Client: The target is an N-acetyltransferase domain-containing protein, possibly just one domain of it: MSTIKDNELLRQFETTTDNGLLTIEYAVQERKIFLTKLCAVENEAQENVDDFIKNVLEIAQEKKYKVVPTNTKIVSFFRKNKSYKDLLPPGIKI

The starting antibody Fv, with heavy (H:) and light (L:) chains each numbered sequentially, is: VH: EVQLVESGGGVVQPGGSLRLSCVASGFTFSDPNMNWVRQAPGKGLEWVAFVSRSGSQKYYAESVRGRFTISRDDSKNTVFLQMDSLRPEDTAIYYCAKLADFTGLTPGANVLEHWGQGTLVTVSS VL: QSALTQPASVSGSPGQSITISCTGTSSDVGGLKKVSWYRQHPGEAPKAIIFDVSKRPSGISNRFSGSKFGNTASLTISGLQAEDEADYYCAAHTRDYTLLFGGGTKVTVL

In silico complex, binder last:
């Protein structure tokens, strides 16, 4: 998995694996980052997707954003990895 | 009441310089990416330049690369376009435009949602 | 080389429907996945009327609808009214980090 690029023009985080391109689209409002669409090639490994989500959440934390996940795979990641739930805005329950 | 107000247009000779300003109000200025779009008299729209919300990513149309510089000053709620080495084909109305992350409550939009009134730049001898 | 091709003009009578096409001419436009449409009345700044192919910003009449098929996006104006007389532009982002506008279509209401 390559270094994660923040493509601010397309508003997406990007990385490349041996299988292809992974992206998470986002929108920003009031120090919240909404993670909206995750795109991966069909044969992409779940561990690569999980690693990508983890690294994107760490970038958001470093930038001091609260994270609003609207994509079901990212919501599932939060459910499986409760240590990241502090990134959610107050009042968001998953 | 989102407002974008451009200023700094005028008449300049070929090879001259101008700096355009776009003062914004009615939204959190640090949230959106910002753009300049121009329109020559009687012609269509042409995108000119982009600056990201962080100010760290800047992109230019090939027609202006190396001559124009976009910047933003979030403390003044202002976007700038420094135009150097101006040519007659740069004659246009220059619009400042806010790239929406949201339209209403819908995230993920990628649309120039709000535009200023434009400022006229005329490059002529 | 990237281009978005629109007809130069389209006309219709009040109450009818018209459709404006926007065709990408290279793979750089990516099948118009996030095309947007702008209306410009004479002497005014452009106003967004469609984004993400088919979605309307708040305050835009449902008489405006958008679609795409392959490399062609379409804007349809139903129930044509005099105030719809304007220039209309499609736009899309390219893979080379640029925003590309179509050449514009003048709509005339007869």
């Amino acid at each position: 998995m390559s270094t994660i690029k923040d493509n601010e023009l397309l508003r997406q985080f990007e990385t490349t694996t041996d299988n292809g391109l992974l992206t998470i689209e986002y929108a920003v409002q009031e120090r919240k980052i909404f993670l909206t669409k995750l795109c991966a090639v069909e044969n992409e490994a779940q561990e690569n997707v999980d690693d990508f989500i983890k690294n994107v959440l760490e970038i958001a934390q470093e930038k001091k954003y609260k994270v609003v996940p609207t994509n079901t795979k990212i919501v599932s990641f939060f459910r499986k990895n409760k240590s990241y739930k502090d990134l959610l805005p107050p009042g968001i329950k998953i | 009441e989102v407002q974008l107000v451009e200023s700094g247009g005028g008449v300049v000779q070929p090879g001259g310089s101008l700096r355009l300003s776009c003062v914004a109000s009615g939204f959190t200025f640090s949230d959106p990416n910002m753009n300049w779009v121009r329109q020559a008299p009687g012609k269509g729209l042409e995108w000119v330049a982009f600056v990201s919300r962080s100010g760290s990513q800047k992109y230019y149309a090939e027609s202006v690369r190396g001559r124009f510089t976009i910047s933003r000053d979030d403390s003044k709620n202002t976007v700038f376009l420094q135009m150097d080495s101006l040519r007659p084909e740069d004659t246009a109305i220059y619009y400042c435009a806010k790239l929406a992350d949201f339209t209403g409550l819908t995230p993920g939009a990628n649309v120039l949602e709000h535009w200023g009134q434009g400022t006229l730049v005329t490059v002529s001898s | 080389q990237s281009a978005l091709t629109q007809p130069a003009s389209v006309s219709g009578s009040p109450g009818q429907s018209i459709t404006i096409s926007c065709t990408g001419t290279s793979s750089d436009v990516g099948g118009l996945k996030k095309v947007s449409w702008y209306r410009q009345h004479p002497g005014e700044a452009p106003k967004a009327i469609i984004f993400d192919v088919s979605k309307r910003p708040s305050g835009i009449s449902n008489r405006f609808s958008g679609s795409k098929f392959g490399n062609t996006a379409s804007l349809t104006i139903s129930g044509l009214q005099a105030e719809d007389e304007a220039d209309y532009y499609c736009a899309a982002h390219t893979r080379d980090y640029t925003l590309l506008f179509g050449g514009g279509t003048k709509v005339t209401v007869l």

Consultant: All structures and binding effects here are predicted by computation, not measured in a laboratory.

Client: What happens with S to Q at position H:52 and R to S at position H:53, both in CDR-H2?

Consultant: The pair is predicted to be severely damaging. H:S52 hydrogen-bonds to and packs against the target's E8, while H:R53 rests on V28, near the like-charged R11. The variant cannot be placed reliably on the target. Glutamine may crowd E8, or serine may be too short to reach V28, but the two effects cannot be separated.

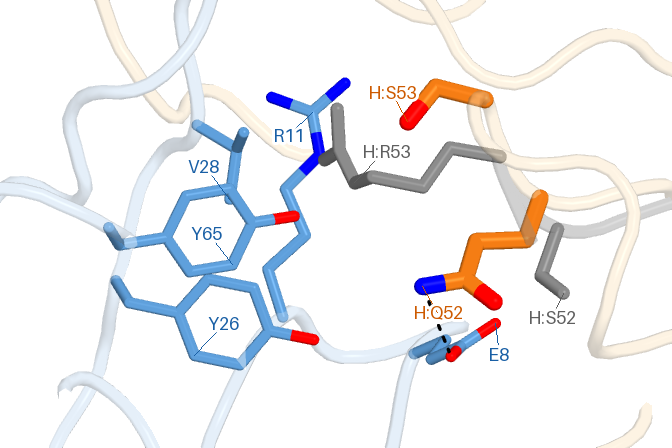
S to Q at H:52 and R to S at H:53 near target E8, R11 and V28, with old side chains gray, new ones orange and target residues blue. The close-ups each come from a single predicted structure, whose polar contacts are dashed; the discussion ignores those that don't recur across predictions.

Client: What about S to P at position H:54?

Consultant: Predicted affinity falls. H:S54 is one of several CDR-H2 residues hydrogen-bonding to the target's E8. Proline has neither a hydroxyl nor a backbone NH and may distort the loop, though the modelled complex is too uncertain to confirm that.

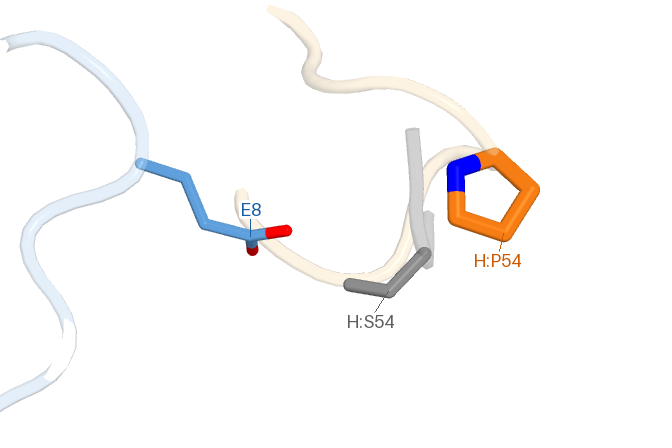
S to P at H:54, beside target E8.

Client: And F to L at position H:50, with R to K at position H:53?

Consultant: This is predicted to be damaging. In the incumbent, our best design so far, H:F50 lies against the target's L9 and H:R53 against V28. Leucine stays hydrophobic and lysine stays positive, yet no dependable binding arrangement emerges. The shape of either original side chain may matter.

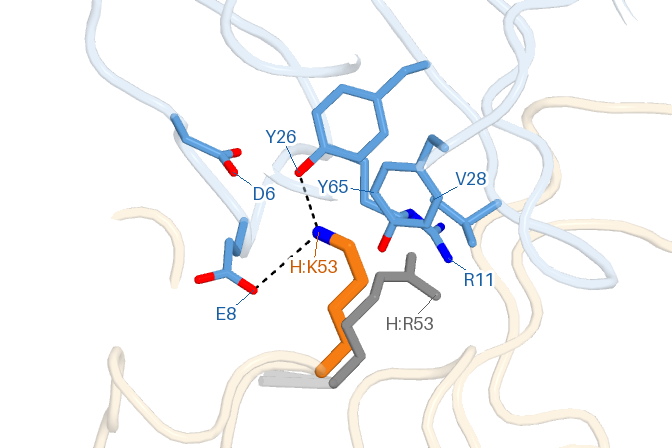
R to K at H:53, with target residues including E8, R11 and V28.

Client: How does the light chain take K to Y at position L:34 and H to W at position L:93?

Consultant: Predicted affinity rises, and this becomes the incumbent. In CDR-L1, the salt bridge from L:K34 to the target's E25 gives way to a glancing tyrosine contact. In CDR-L3, L:H93 packs against L9 and L10, whereas tryptophan packs against L9 alone. Elsewhere, H:S54 adds a backbone hydrogen bond to E8, and L:Y97 stops packing on N7. A more hydrophobic ring may suit L9, but neither mutation can take sole credit.

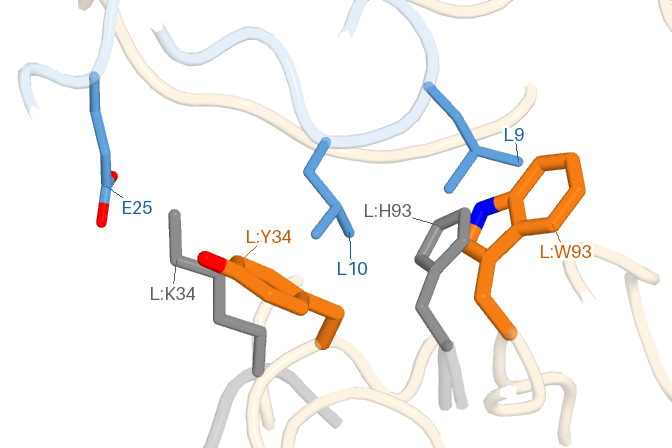
K to Y at L:34 and H to W at L:93, with target L9, L10 and E25.

Client: What does S to G at position H:54 do?

Consultant: It lowers predicted affinity. The serine now bonds to the target's E8 through both backbone and side chain, while the glycine variant's position is uncertain. Removing the hydroxyl with nothing in exchange, and loosening the loop, could explain the loss.

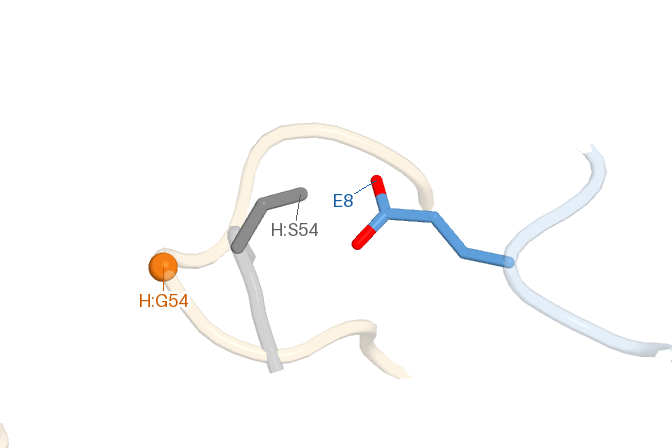
S to G at H:54, next to target E8.

Client: And Y to E at position H:59?

Consultant: That is predicted to be damaging. Both tyrosine and glutamate pack against the target's L9, so the contact survives. Its quality probably suffers, since a carboxylate is a poorer neighbor for leucine than an aromatic ring and brings negative charge toward the acidic E8.

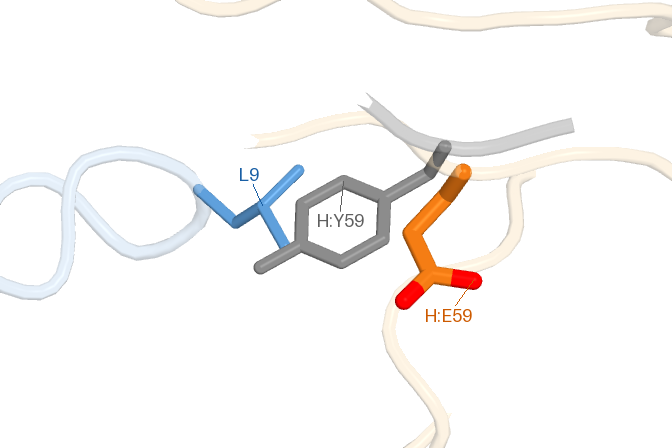
Y to E at H:59, beside target L9.

Client: In CDR-H3, what comes of F to G at position H:102?

Consultant: Predicted affinity falls steeply. The phenylalanine covers the target's A27, V28, Q29 and F34, all on strands. Glycine has no side chain to fill that space, and the variant finds no convincing fit. The ring appears to be a major anchor.

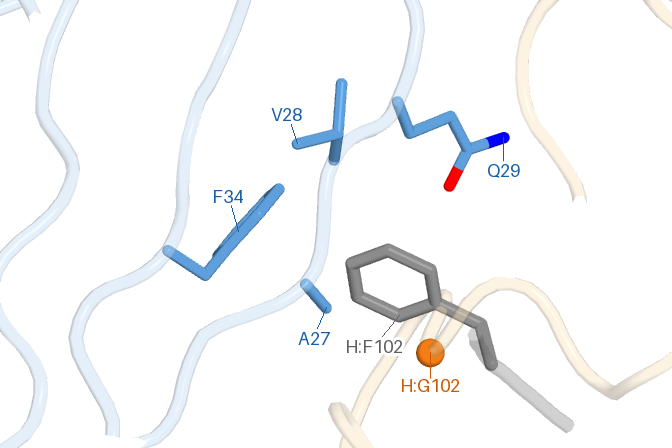
F to G at H:102, with target A27, V28, Q29 and F34.

Client: Suppose we combine F to Y at position H:50 with R to K at position H:53?

Consultant: The combination is predicted to be highly damaging. H:F50 packs against the target's L9, and in this incumbent H:R53 hydrogen-bonds to Y26 and Y65 while resting on V28. The variant's placement is unreliable. Tyrosine might bury a hydroxyl awkwardly, and lysine offers fewer hydrogen-bond donors than arginine. Both pairs containing this lysine do poorly, but each also alters H:50.

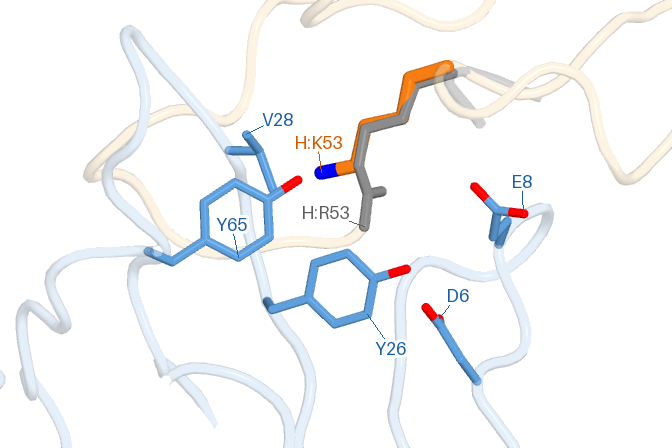
R to K at H:53, with the variant laid onto the earlier design's pose near target Y26, V28 and Y65.

Client: What about A to T at position H:109?

Consultant: It is predicted to be advantageous, and the incumbent takes on the threonine. Either residue hydrogen-bonds to the target's R11 through its backbone, and H:D101 stops packing against R11. These contacts do not explain the gain.

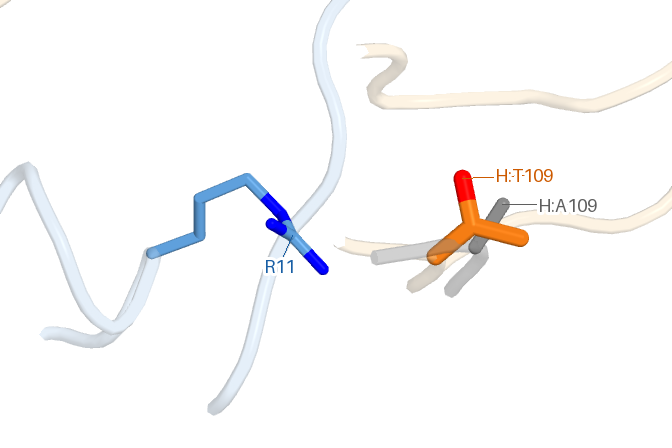
A to T at H:109, beside target R11.

Client: How about Y to D at position H:59 and Y to N at position L:97?

Consultant: Predicted affinity falls sharply. The aspartate loses the tyrosine's packing on the target's L9 and finds no lasting contact. The asparagine still touches L9 and L10 but lacks the hydrogen bond from L:Y97 to N7. Other contacts shift, including a new hydrogen bond from L:Y34 to E25. Stripping two rings from around L9 is a plausible cause, consistent with the earlier glutamate at H:59, though each mutation's share is unknown.

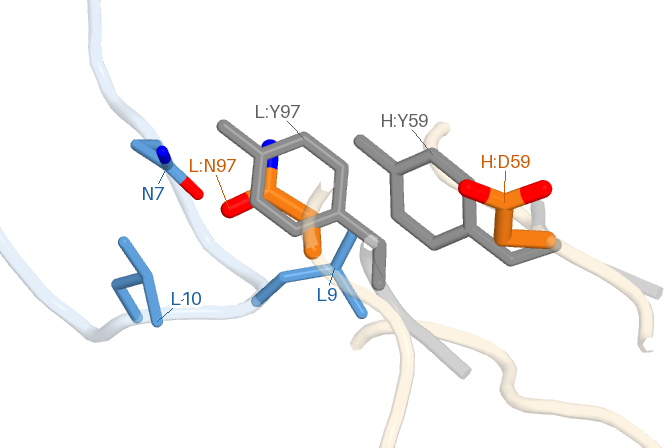
Y to D at H:59 and Y to N at L:97, with target N7, L9 and L10.

Client: What if we make S to Y at position H:54, T to A at position H:109 and W to F at position L:93?

Consultant: Together they raise predicted affinity and form the new incumbent. H:Y54 trades serine's bonds to the target's E8 for packing and a hydrogen bond with R31. The restored H:A109 keeps the backbone bond to R11, and L:F93 reaches L10 as well as L9. H:F50 and H:L99 gain packing, while H:N33 loses its bond to the E8 backbone.

No single mutation is isolated, but serine is evidently replaceable at H:54. Unlike proline or glycine, tyrosine may compensate by reaching a new partner.

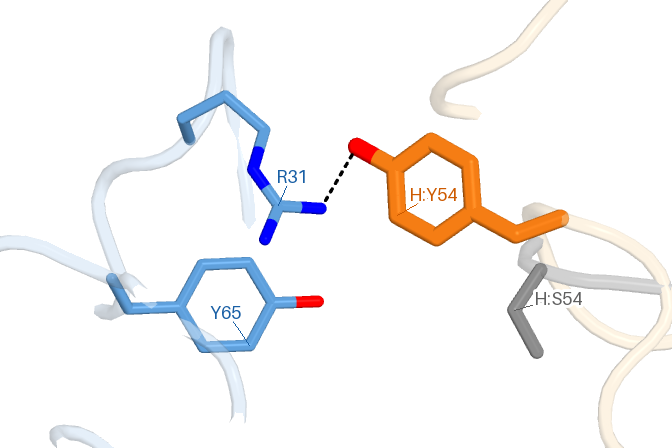
S to Y at H:54, with the old binder laid onto the new pose beside target R31 and Y65.

Client: And L to F at position L:99?

Consultant: This CDR-L3 mutation is predicted to be very damaging. The leucine only grazes the target's L9, and phenylalanine keeps no consistent target contact. H:L99 also loses its packing on L9, and L:R95 its salt bridge to E14. The ring may disturb neighboring loops, which would explain a large effect from so marginal a contact.

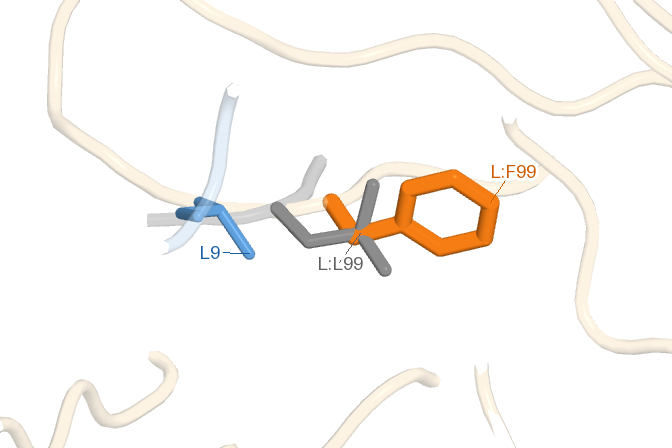
L to F at L:99, near target L9.

Client: On the heavy chain, what does L to Q at position H:99 give?

Consultant: Predicted affinity rises, so the glutamine joins the incumbent. Leucine packs against the target's L9 and R11, whereas glutamine hydrogen-bonds to the L9 backbone. H:N33 regains its bond to the E8 backbone and H:Y54 adds packing on Y65, although H:D101 loses its salt bridge with R11 and L:F93 leaves L10. Satisfying the target loop's backbone with a neutral amide may outweigh those losses.

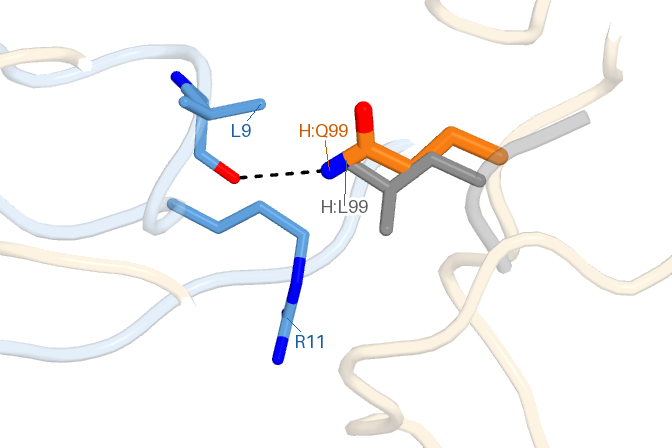
L to Q at H:99, with target L9 and R11.

Client: What happens with Y to D at position L:97?

Consultant: Predicted affinity falls a long way. Tyrosine packs against the target's N7, while aspartate forms a salt bridge with K5. Meanwhile, H:Y54 loses its packing on R31 and Y65, and H:Y59 its bond to the E8 backbone. A probably exposed charge pair seems a poor exchange for a ring that may help seat the antibody.

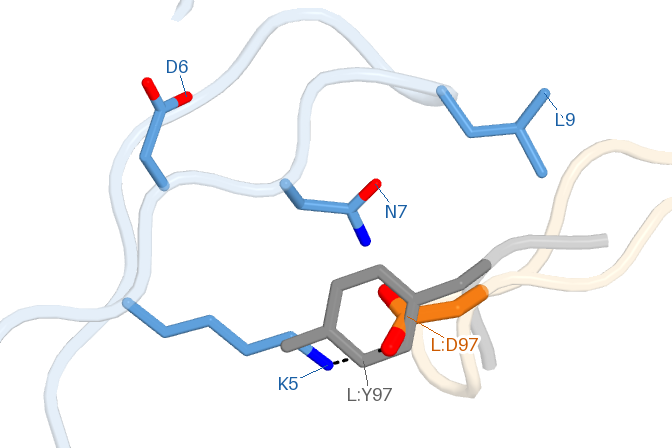
Y to D at L:97, with target K5, D6, N7 and L9.

Client: And T to G at position L:94?

Consultant: It is predicted to be severely damaging. The threonine's backbone hydrogen-bonds to the target's N7, but glycine merely brushes L10. L:Y97 picks up contacts with K5, while H:Y54 and H:Y59 suffer the same losses as in the previous round. Glycine could in principle make that backbone bond, so threonine probably serves to hold CDR-L3 in shape.

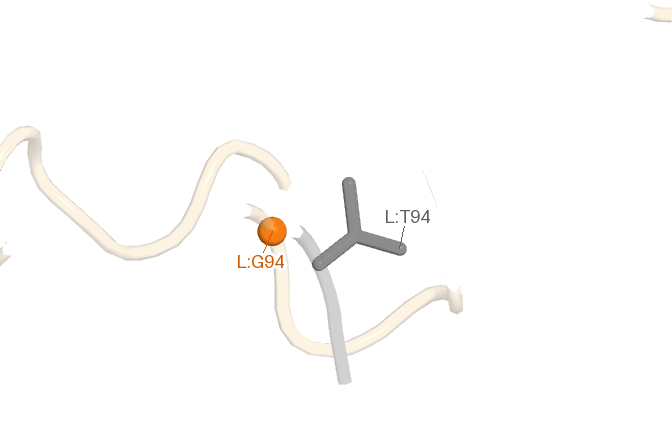
T to G at L:94, with no target residue close enough to be drawn.

Client: What about Q to H at position H:57, together with L to F at position L:99?

Consultant: Predicted affinity falls heavily. Histidine keeps glutamine's packing on the target's E8 and adds a hydrogen bond, but H:S56 loses its own bond to E8. Phenylalanine again gives up leucine's faint contact with L9. It is already very damaging alone in an earlier round, so it may account for the loss, leaving histidine's effect unresolved.

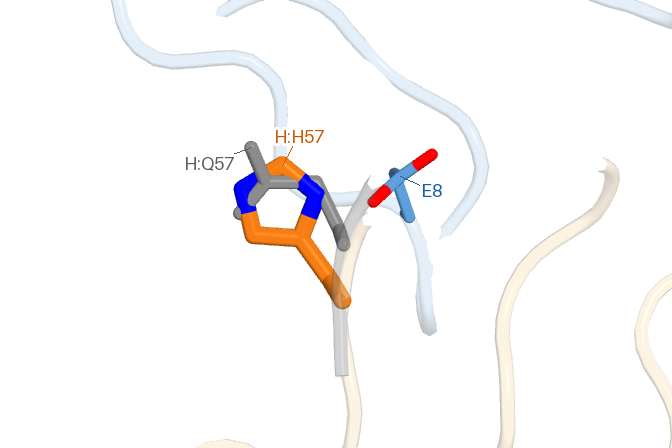
Q to H at H:57, beside target E8.

Client: And L to I at position L:99?

Consultant: That is predicted to be damaging, though isoleucine packs against the target's L9 where leucine hardly reaches it. The contacts do not explain this. As with phenylalanine, the altered shape may fit less well within the antibody.

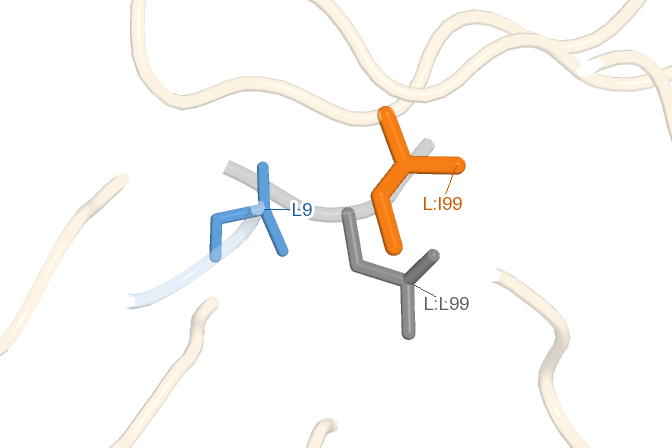
L to I at L:99, beside target L9.

Client: Which design comes out best overall?

Consultant: The incumbent from the H:Q99 round, with a confidently modelled interface and predicted affinity far above the start. It carries S to Y at position H:54, L to Q at position H:99, K to Y at position L:34 and H to F at position L:93.

Its sequence is: VH: EVQLVESGGGVVQPGGSLRLSCVASGFTFSDPNMNWVRQAPGKGLEWVAFVSRYGSQKYYAESVRGRFTISRDDSKNTVFLQMDSLRPEDTAIYYCAKQADFTGLTPGANVLEHWGQGTLVTVSS VL: QSALTQPASVSGSPGQSITISCTGTSSDVGGLKYVSWYRQHPGEAPKAIIFDVSKRPSGISNRFSGSKFGNTASLTISGLQAEDEADYYCAAFTRDYTLLFGGGTKVTVL

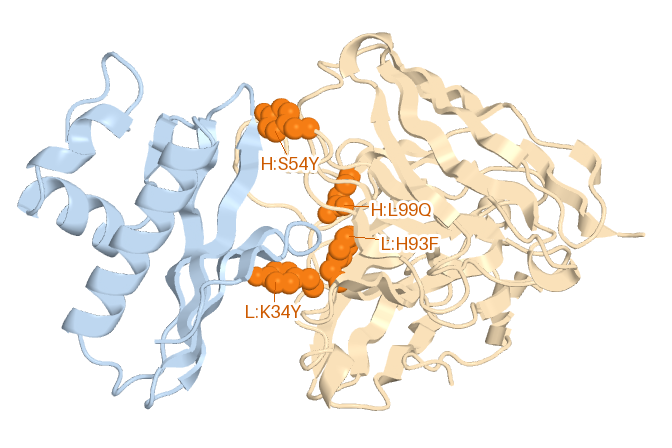
The whole final complex, with the target pale blue, the binder pale orange and side chains that differ from the start as orange spheres.

Client: So what does this target want from a binder?

Consultant: The predictions favor surrounding the target's N7 to R11 stretch with both polar and aromatic groups. H:S52 and H:S56 offer hydroxyls to E8, while H:N33, H:Y59 and H:Q99 bond to the backbone of E8 or L9. The rings of H:F50, H:Y59 and L:F93 cover L9, and L:Y97 lies against N7.

Beyond that stretch, they favor a large hydrophobic ring at H:102 over A27, Q29 and F34. The best design also sets H:R53 against V28, H:Y54 against R31 and Y65, and L:Y34 by L10 and E25, though these choices are never tested singly. Salt bridges join L:K33 to E25 and L:R95 to E14.

The predictions disfavor acidic residues at H:59 or L:97, glycine at H:54, H:102 or L:94, proline at H:54, and phenylalanine or isoleucine at L:99. Paired changes involving H:53 also fare poorly. An added salt bridge or contact is no guarantee of higher predicted affinity, and residues that seem to shape the loops are best kept.